Review of minibinder designs against a molluscan BTB domain-containing protein

The target was a BTB domain-containing protein from Mollusca, possibly a single domain of it, with this sequence: MSELHKIRDGRIKLDIGGHQFTTSLTSLTRDPASMLSAMFSGRHDLKTEADGSYFIDRDGTHFRYILNYLRDGMIKEGTLPLNDNLWRELLTEAEYYQLNDLTEYLSSLLYSKSTPEGDTFV

The starting design was a 64-residue minibinder: PSIKEKLRRRRNFKNFSEAFDFIYELALEDDDDDDDGGGRVSASEFAEYFRAFQEVLREEEEEQ

Predicted complex (target, then binder):
């Protein structure tokens, strides 16, 4: 018997710009067209850091929203703050990871909410 | 030549999996370091290559 035969139970450790996340392979591959799905369901193993994590050089400050989207398959109603700066940052990350449905959702929010409250259109 | 240029010249990939096999081979040629038998491409490198491929596809669609 081989000690390496033991399954990692499908858990993946991510290091997003210094922010640590642990999630399931199932969540990461939920969107088959995404970068994360290609990364973890491809035929080639990727290098890990010494602690077994996969490092991605991106801002991880808001990555929990990306993960929750993947875990739930949607943005649950009421879970995304009404904050267009946050939405712009998430849109950038959603595009980076090729999460097309999330990108469309965030774009729709930004377009419909771009009118400022009593400010000019500049 | 950039990865984007190499991908642009070798187009006709059916999907990213085929493109990644090509990119992975390029990574081996550029960096024939002695990796310890683990993967030879980091997650950061993979992300870079994935995005380069997507941009090449997007550019081809706009030029057609």
């Amino acid at each position: 018997m081989s000690e390496l035969h033991k399954i990692r139970d499908g858990r993946i450790k991510l290091d997003i710009g210094g922010h640590q996340f642990t999630t399931s392979l199932t969540s990461l591959t939920r969107d088959p067209a995404s970068m994360l799905s290609a990364m973890f369901s491809g035929r080639h193993d990727l290098k890990t850091e010494a602690d077994g994590s996969y490092f991605i050089d991106r801002d991880g400050t808001h990555f929990r929203y990306i993960l929750n989207y993947l875990r739930d398959g949607m943005i649950k109603e009421g879970t995304l703050p009404l904050n267009d700066n946050l939405w712009r940052e998430l849109l950038t990350e959603a595009e980076y990871y090729q999460l097309n449905d999330l990108t469309e959702y965030l774009s729709s929010l930004l377009y419909s909410k771009s009118t400022p409250e009593g400010d000019t259109f500049v | 030549p950039s990865i984007k240029e190499k991908l642009r010249r070798r187009r006709n990939f059916k999907n990213f999996s085929e493109a990644f096999d090509f990119i992975y081979e390029l990574a081996l040629e550029d960096d024939d370091d002695d990796d310890d038998g683990g993967g030879r491409v980091s997650a950061s490198e993979f992300a870079e290559y994935f995005r380069a491929f997507q941009e090449v596809l997007r550019e081809e669609e706009e030029e057609q």

All structures and binding outcomes here were predicted by computation, and none has been measured.

The first design made F20→Y and S44→D in the starting binder. F20, in helix 2, had rested on the target's H44, while S44, in helix 3, had hydrogen-bonded to the backbone of target F55 and D57. The design ranked better and became the parent sequence, the running best on which further mutations were made. Y20 reached target G42 and H44 and hydrogen-bonded to the H44 backbone. D44 lay against target I56 and kept a bond to the D57 backbone, despite the two nearby negative charges. The added hydroxyl and the packing on I56 may each have helped.

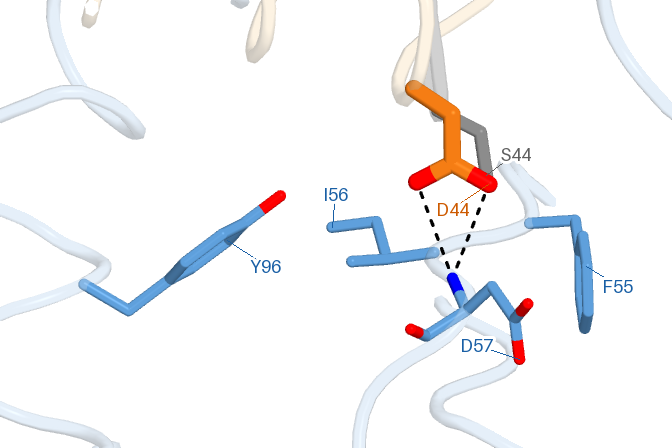
S44→D beside target F55, I56, D57 and Y96, with the old side chain gray, the new one orange and the target's residues blue. The close-ups each come from a single predicted structure, whose polar contacts are dashed; a bond that most other predictions lack is treated as absent in the text.

Next came V41→I and Q54→V. The binder's loop residue V41 had shared a backbone hydrogen bond with target K47, and Q54, in helix 3, had leaned on target Q98. The pair came out ahead in the prediction and was carried forward. I41 kept the backbone bond and reached target L46, a plausible benefit of its extra carbon, while V54 stayed against Q98. The binder's Y20 also shifted, contacting target A38 and bonding to the backbone of P32 instead of H44.

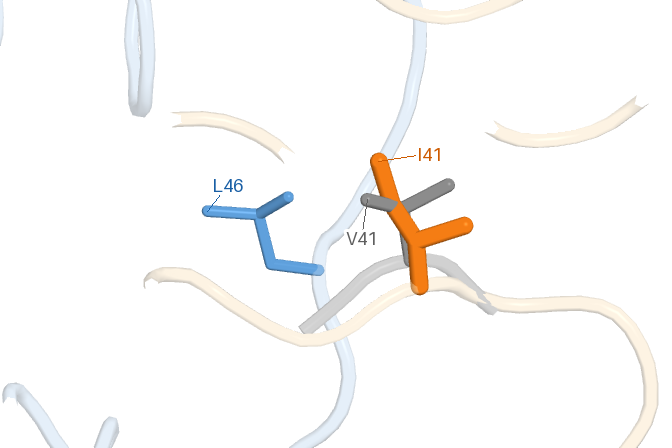
V41→I next to target L46.

E25→D and A43→L changed binder residues that had touched target H44 and M39, respectively. This design was inferior by the score and was dropped. D25 formed a salt bridge with target R43, and L43 spread across target M39, F40, L46, Y54 and I56, while the binder's D44 lost its packing on I56. The added contacts do not explain the decline, though leucine may have crowded a space suited to alanine.

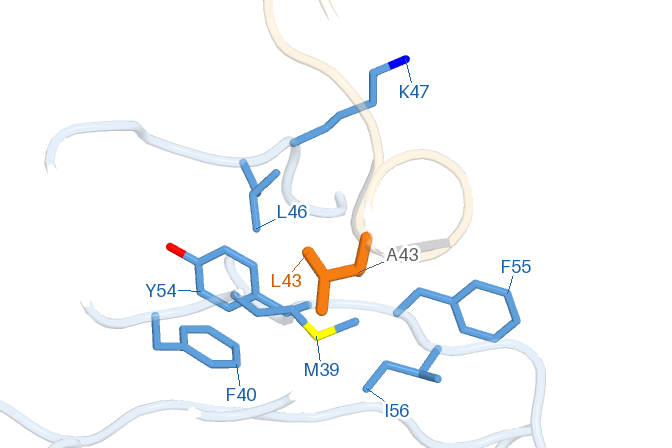
A43→L among target M39, F40, L46, K47, Y54, F55 and I56.

G37→N altered a binder loop residue with no lasting target contact, and its companion F50→R replaced a helix 3 ring that had covered target S34, M35, A38 and Q98. The design ranked worse. N37 also stayed clear of the target, but the binder took a different pose, with R50 hydrogen-bonding to target Q98 and the E95 backbone. A charged side chain was probably a poor substitute for a ring on the largely nonpolar M35 and A38.

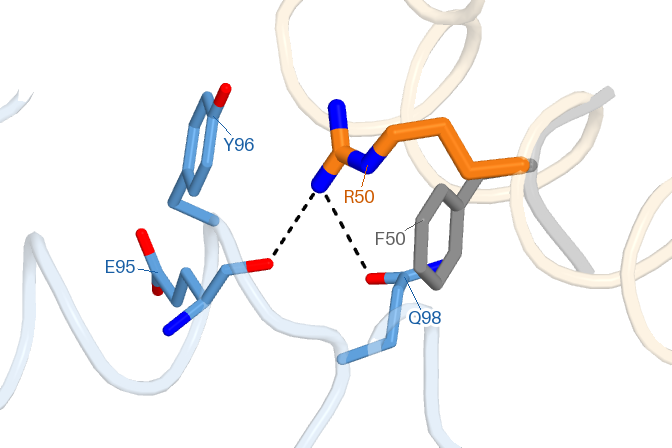
F50→R with target E95, Y96 and Q98, the old binder laid onto the new pose.

R40→L and S42→R both fell in the binder's loop, where R40 had lain along target D45, L46 and K47, and S42 had only grazed L46 and K47. The prediction put this design about level with the parent sequence, which was retained. L40 touched the same three residues, and R42 settled against K47. This suggested that position 40 could do without its charge, although the second mutation might have offset a loss.

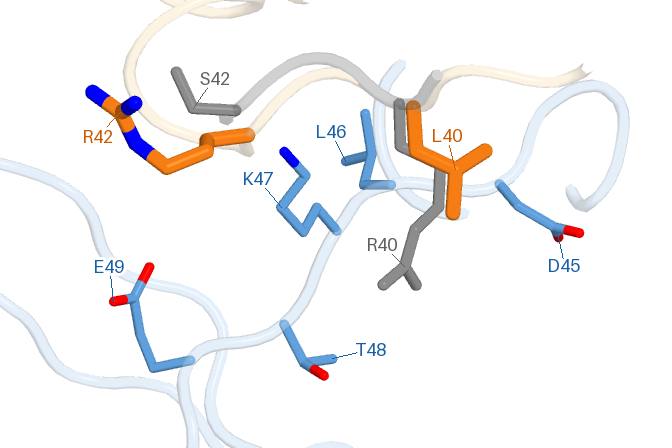
R40→L and S42→R alongside target D45, L46, K47, T48 and E49.

Another loop design paired R40→M with I41→A. R40 had contacted target D45 through K47, and I41 had packed against L46 while bonding to the K47 backbone. It came out far behind in the prediction. The backbone bond survived, but neither new side chain reached target L46. Since leucine at position 40 had kept that contact and been tolerated, uncovering the hydrophobic L46 was a likely cost.

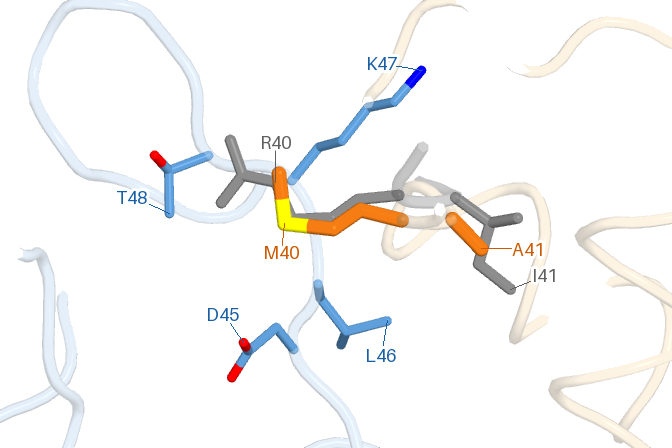
R40→M and I41→A alongside target D45, L46, K47 and T48.

D35→G, R51→L and E62→A were then made together. Binder D35 and E62 had no persistent target contacts, whereas R51, in helix 3, had rested on target M35 and Y96. The design was superior by the score and became the parent sequence. L51 kept both contacts and added target Q98, while G35 and A62 remained off the interface. Leucine plausibly suited the methionine and aromatic ring better than a charged arginine did, but removing two acidic residues could also have contributed.

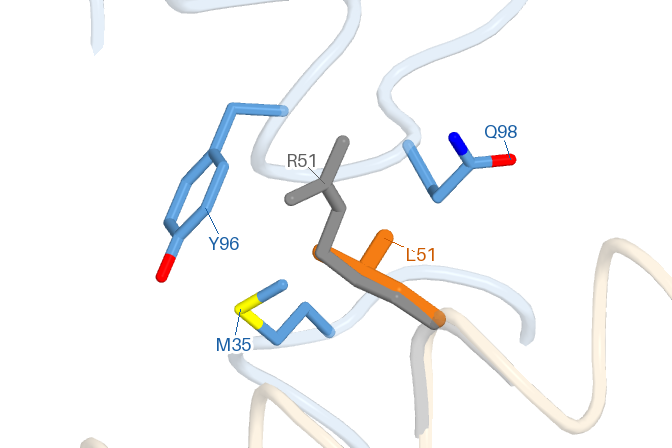
R51→L against target M35, Y96 and Q98.

F50→V and L51→I changed adjacent helix 3 residues. F50 had spanned target S34, M35, A38 and Q98, and L51 had met M35, Y96 and Q98. The result ranked worse than the new parent sequence. V50 reached only M35, and I51 kept M35 and Y96 but lost Q98. Hydrophobicity alone seemed insufficient, since these side chains covered less of the target, and both branch close to the backbone, which tends to suit helices less well.

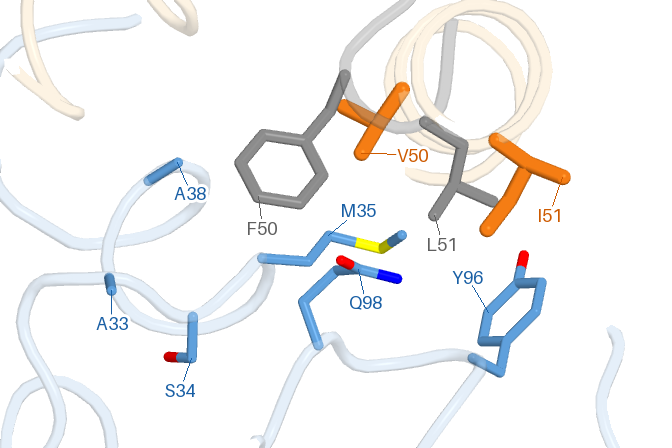
F50→V and L51→I with target A33, S34, M35, A38, Y96 and Q98.

The following design combined E25→D, D34→E and R40→E. Binder E25 had hydrogen-bonded to target H44, and D34 had made no regular contact. In this parent sequence, R40 had lain along target D45 through K47, forming a salt bridge with D45 and a hydrogen bond to the L46 backbone. The design ranked about the same and was not adopted. D25 only brushed H44, E34 stayed off the target, and E40 touched K47 while sitting near the like-charged D45. The contacts do not explain this tolerance, but the original salt bridge appeared dispensable.

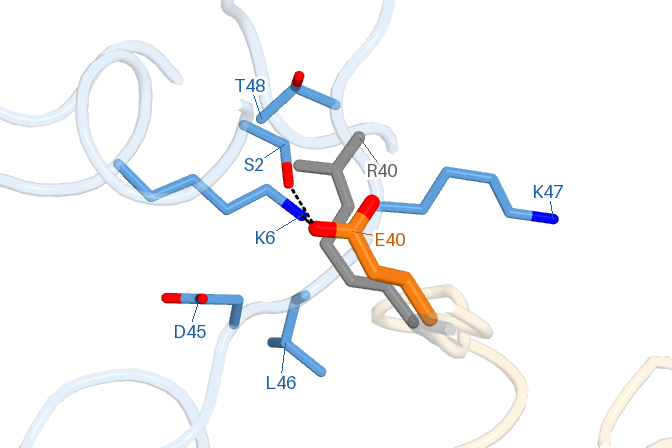
R40→E with target S2, K6, D45, L46, K47 and T48.

R40→F, which replaced the same arginine on target D45 through K47, was tried with R58→L, which replaced a helix 3 residue hydrogen-bonded to target Q98. This combination came out behind in the prediction. F40 touched D45 and K47 but not L46, L58 made no sustained contact, and binder F16 and Y20 moved away from target P32. Given the earlier tolerance at position 40, the lost Q98 bond or the shift in helix 2 may have mattered more.

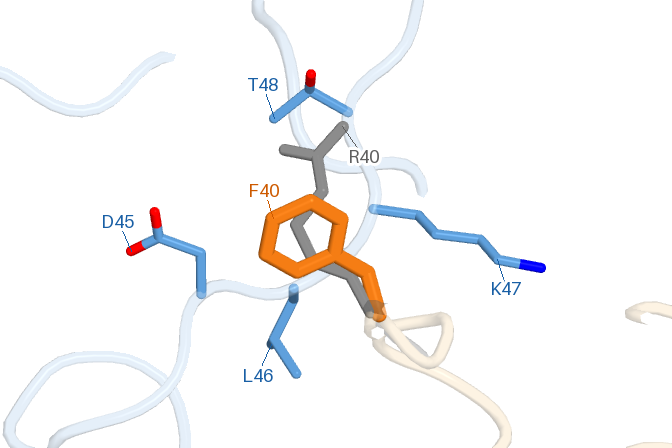
R40→F alongside target D45, L46, K47 and T48.

Y24→L, R40→V and F50→D touched three parts of the binder. Y24, in helix 2, had lain across target H44, D45 and L46 and bonded to the D45 backbone. R40 had met D45 through K47, and F50 had covered S34, M35, A38 and Q98. The design was far inferior by the score. No reliable binding arrangement emerged, so new contacts could not be assigned. Losing two aromatic rings and placing a carboxylate by target M35 were both plausible causes.

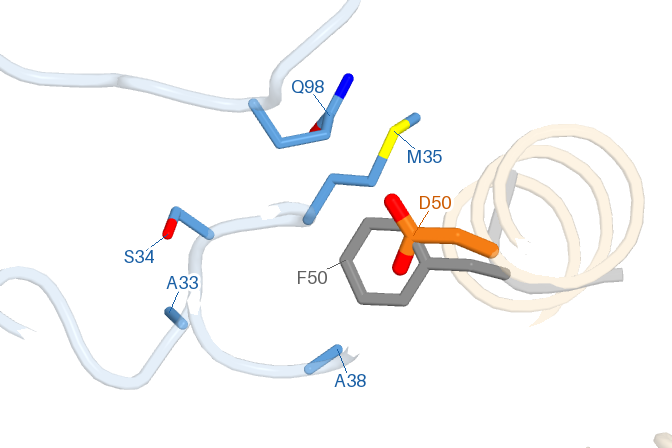
F50→D with target A33, S34, M35, A38 and Q98, the variant laid onto the earlier design's pose.

F50→R returned, now with E25→D and R58→S. The original residues had supplied the ring over target M35 and A38, a hydrogen bond to H44 and a hydrogen bond to Q98, respectively. This design ranked far worse, and its placement on the target was too uncertain to interpret. Because E25→D had been tolerated in another combination, suspicion fell on positions 50 and 58, with the earlier arginine result pointing toward the loss of F50.

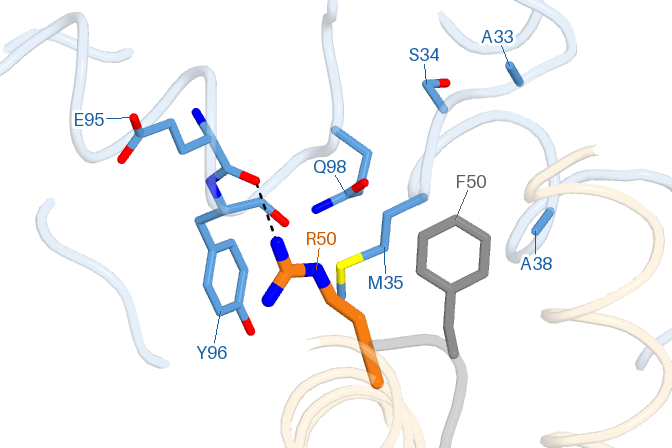
F50→R with target A33, S34, M35, A38, E95, Y96 and Q98.

Y20→F, I41→V and D44→S restored three starting residues. Y20 had contacted target A38 and bonded to the P32 backbone, I41 had bonded to the K47 backbone, and D44 had met I56 and the D57 backbone. The design came out behind the parent sequence in the prediction. F20 rested on target S37 and A38 but had no hydroxyl to offer P32. V41 kept its backbone bond, and S44 only skimmed target F55 through D57. This supported the three earlier mutations as a group without separating their effects.

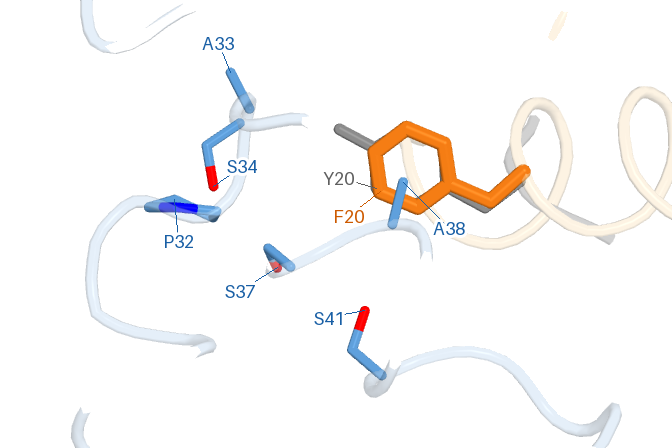
Y20→F with target P32, A33, S34, S37, A38 and S41.

R40→E was tried again, this time with L51→F. R40 had formed the salt bridge to target D45, and L51 had sat against M35, Y96 and Q98. The pair was far inferior by the score. E40 touched only target K47, F51 kept M35 and Y96 but lost Q98, and helix 2 lost its contacts with P32. Since E40 had appeared in a design that held level, the likelier problem was a rigid ring too bulky for position 51.

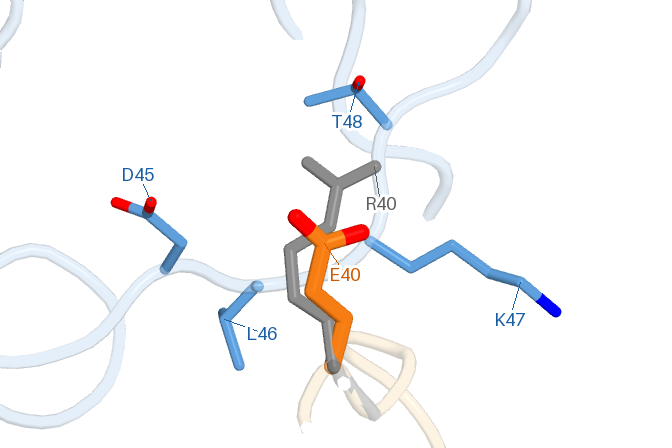
R40→E alongside target D45, L46, K47 and T48.

In the design with D21→N, S42→Y and F46→L, the outgoing D21 had touched target H44 and bonded to the R43 backbone, and S42 had made only glancing contacts. The binder's F46, in helix 3, had packed against target A38, M39 and L46. It ranked far worse. Y42 reached target K47 and E49, but N21 scarcely met R43 and H44, and the new leucine hardly reached target M39 and L46. Contacts added at the edge apparently could not make up for a poorly filled hydrophobic center and a looser helix 2.

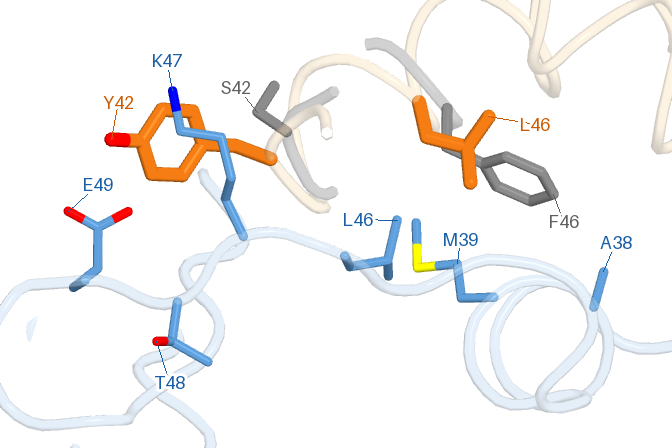
F46→L and S42→Y with target A38, M39, L46, K47, T48 and E49.

I41→V was next paired with A47→L. Binder I41 had bonded to the backbone of target K47, and A47, in helix 3, had sat against target M35. The prediction placed this design far behind. V41 kept the bond and touched target L46, and L47 reached M35, M39 and I56, but binder Y24 and E25 lost their hydrogen bonds to target D45 and H44. Valine at position 41 had accompanied a smaller decline before, so leucine at 47 may have wedged the binder out of its fit.

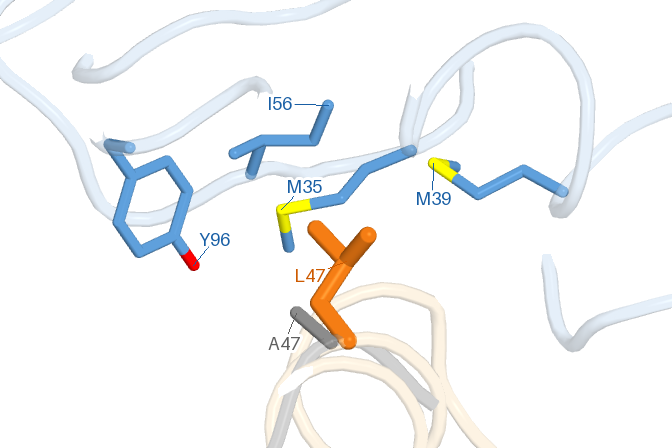
A47→L among target M35, M39, I56 and Y96.

Y20→E, Y24→A and F46→Y changed three binder aromatics. Y20 had met target P32 and A38, Y24 had covered H44 through L46, and F46 had contacted A38, M39 and L46. The design ranked far worse. E20 formed a salt bridge with target R43, A24 hardly reached H44, and Y46 kept A38 and M39 but traded target L46 for H44. The salt bridge probably could not replace two rings, and the separate effect of the hydroxyl at position 46 remained unknown.

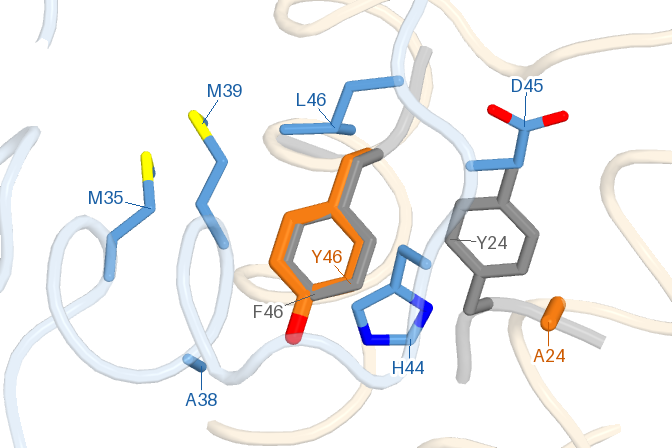
F46→Y and Y24→A with target M35, A38, M39, H44, D45 and L46.

F46→L and F50→A replaced the two helix 3 rings that together had covered target S34, M35, A38, M39, L46 and Q98. This design was far inferior by the score. The leucine touched only M39 and the alanine only M35, and helix 2 lost its bonds to target P32 and R43. As with earlier replacements, smaller side chains seemed unable to cover this surface, and neither now reached target A38.

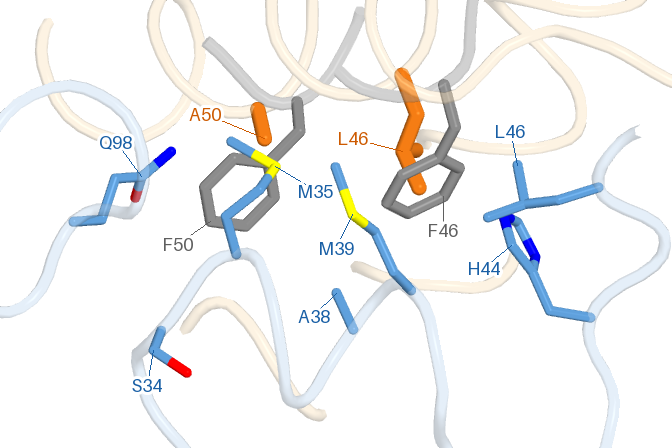
F46→L and F50→A with target S34, M35, A38, M39, H44, L46 and Q98.

Y20→E also appeared with Y24→F and D44→N. The three original residues had hydrogen-bonded to the target backbone at P32, D45 and D57, respectively, and Y24 had also lain across H44 through L46. The design came out far behind in the prediction. N44 preserved the contacts with target I56 and D57, but E20 touched only A38 and F24 only H44. The loss therefore seemed to lie mainly with the two tyrosines, whose hydroxyls may have helped position helix 2.

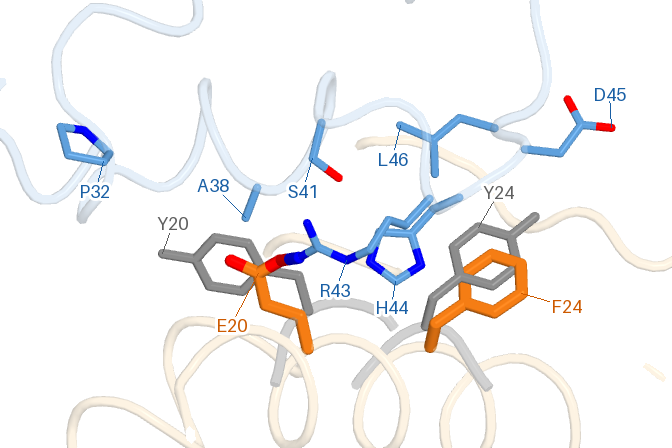
Y20→E and Y24→F with target P32, A38, S41, R43, H44, D45 and L46.

The best design overall was the parent sequence carrying F20→Y, D35→G, V41→I, S44→D, R51→L, Q54→V and E62→A. It ranked far better than the start and had a confidently predicted interface. Its sequence was: PSIKEKLRRRRNFKNFSEAYDFIYELALEDDDDDGDGGGRISADEFAEYFLAFVEVLREEEAEQ

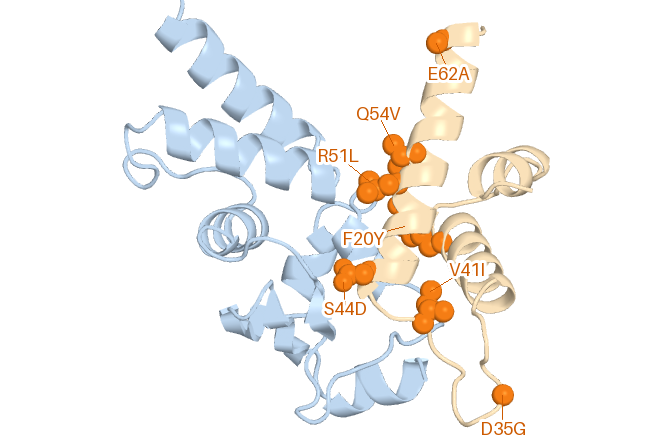
The whole final complex, with the target pale blue, the binder pale orange and the side chains that differ from the start shown as orange spheres.

Mutations always came in groups, so the preferences at individual positions remained inferences. At the center of the interface, the predictions favored phenylalanines at binder positions 46 and 50 over target M35, A38, M39 and L46, and leucine at 51 against M35, Y96 and Q98. They favored small alanines at 43 and 47, where designs with leucine made more contacts yet ranked worse.

Around that center, the predictions favored binder tyrosines at 20 and 24, combining ring packing with hydrogen bonds to the target backbone at P32 and D45. They also favored isoleucine at 41, bonded to the target's K47 backbone, and aspartate at 44, beside target I56 and D57. Binder D21 near target R43 and H44, and V54 and R58 at target Q98, belonged to the preferred set on thinner evidence, while positions 25, 40 and 42 accepted some changes. The predictions argued against shrinking the aromatic residues, putting charge at 20 or 50, and adding bulk at 43, 47 or 51.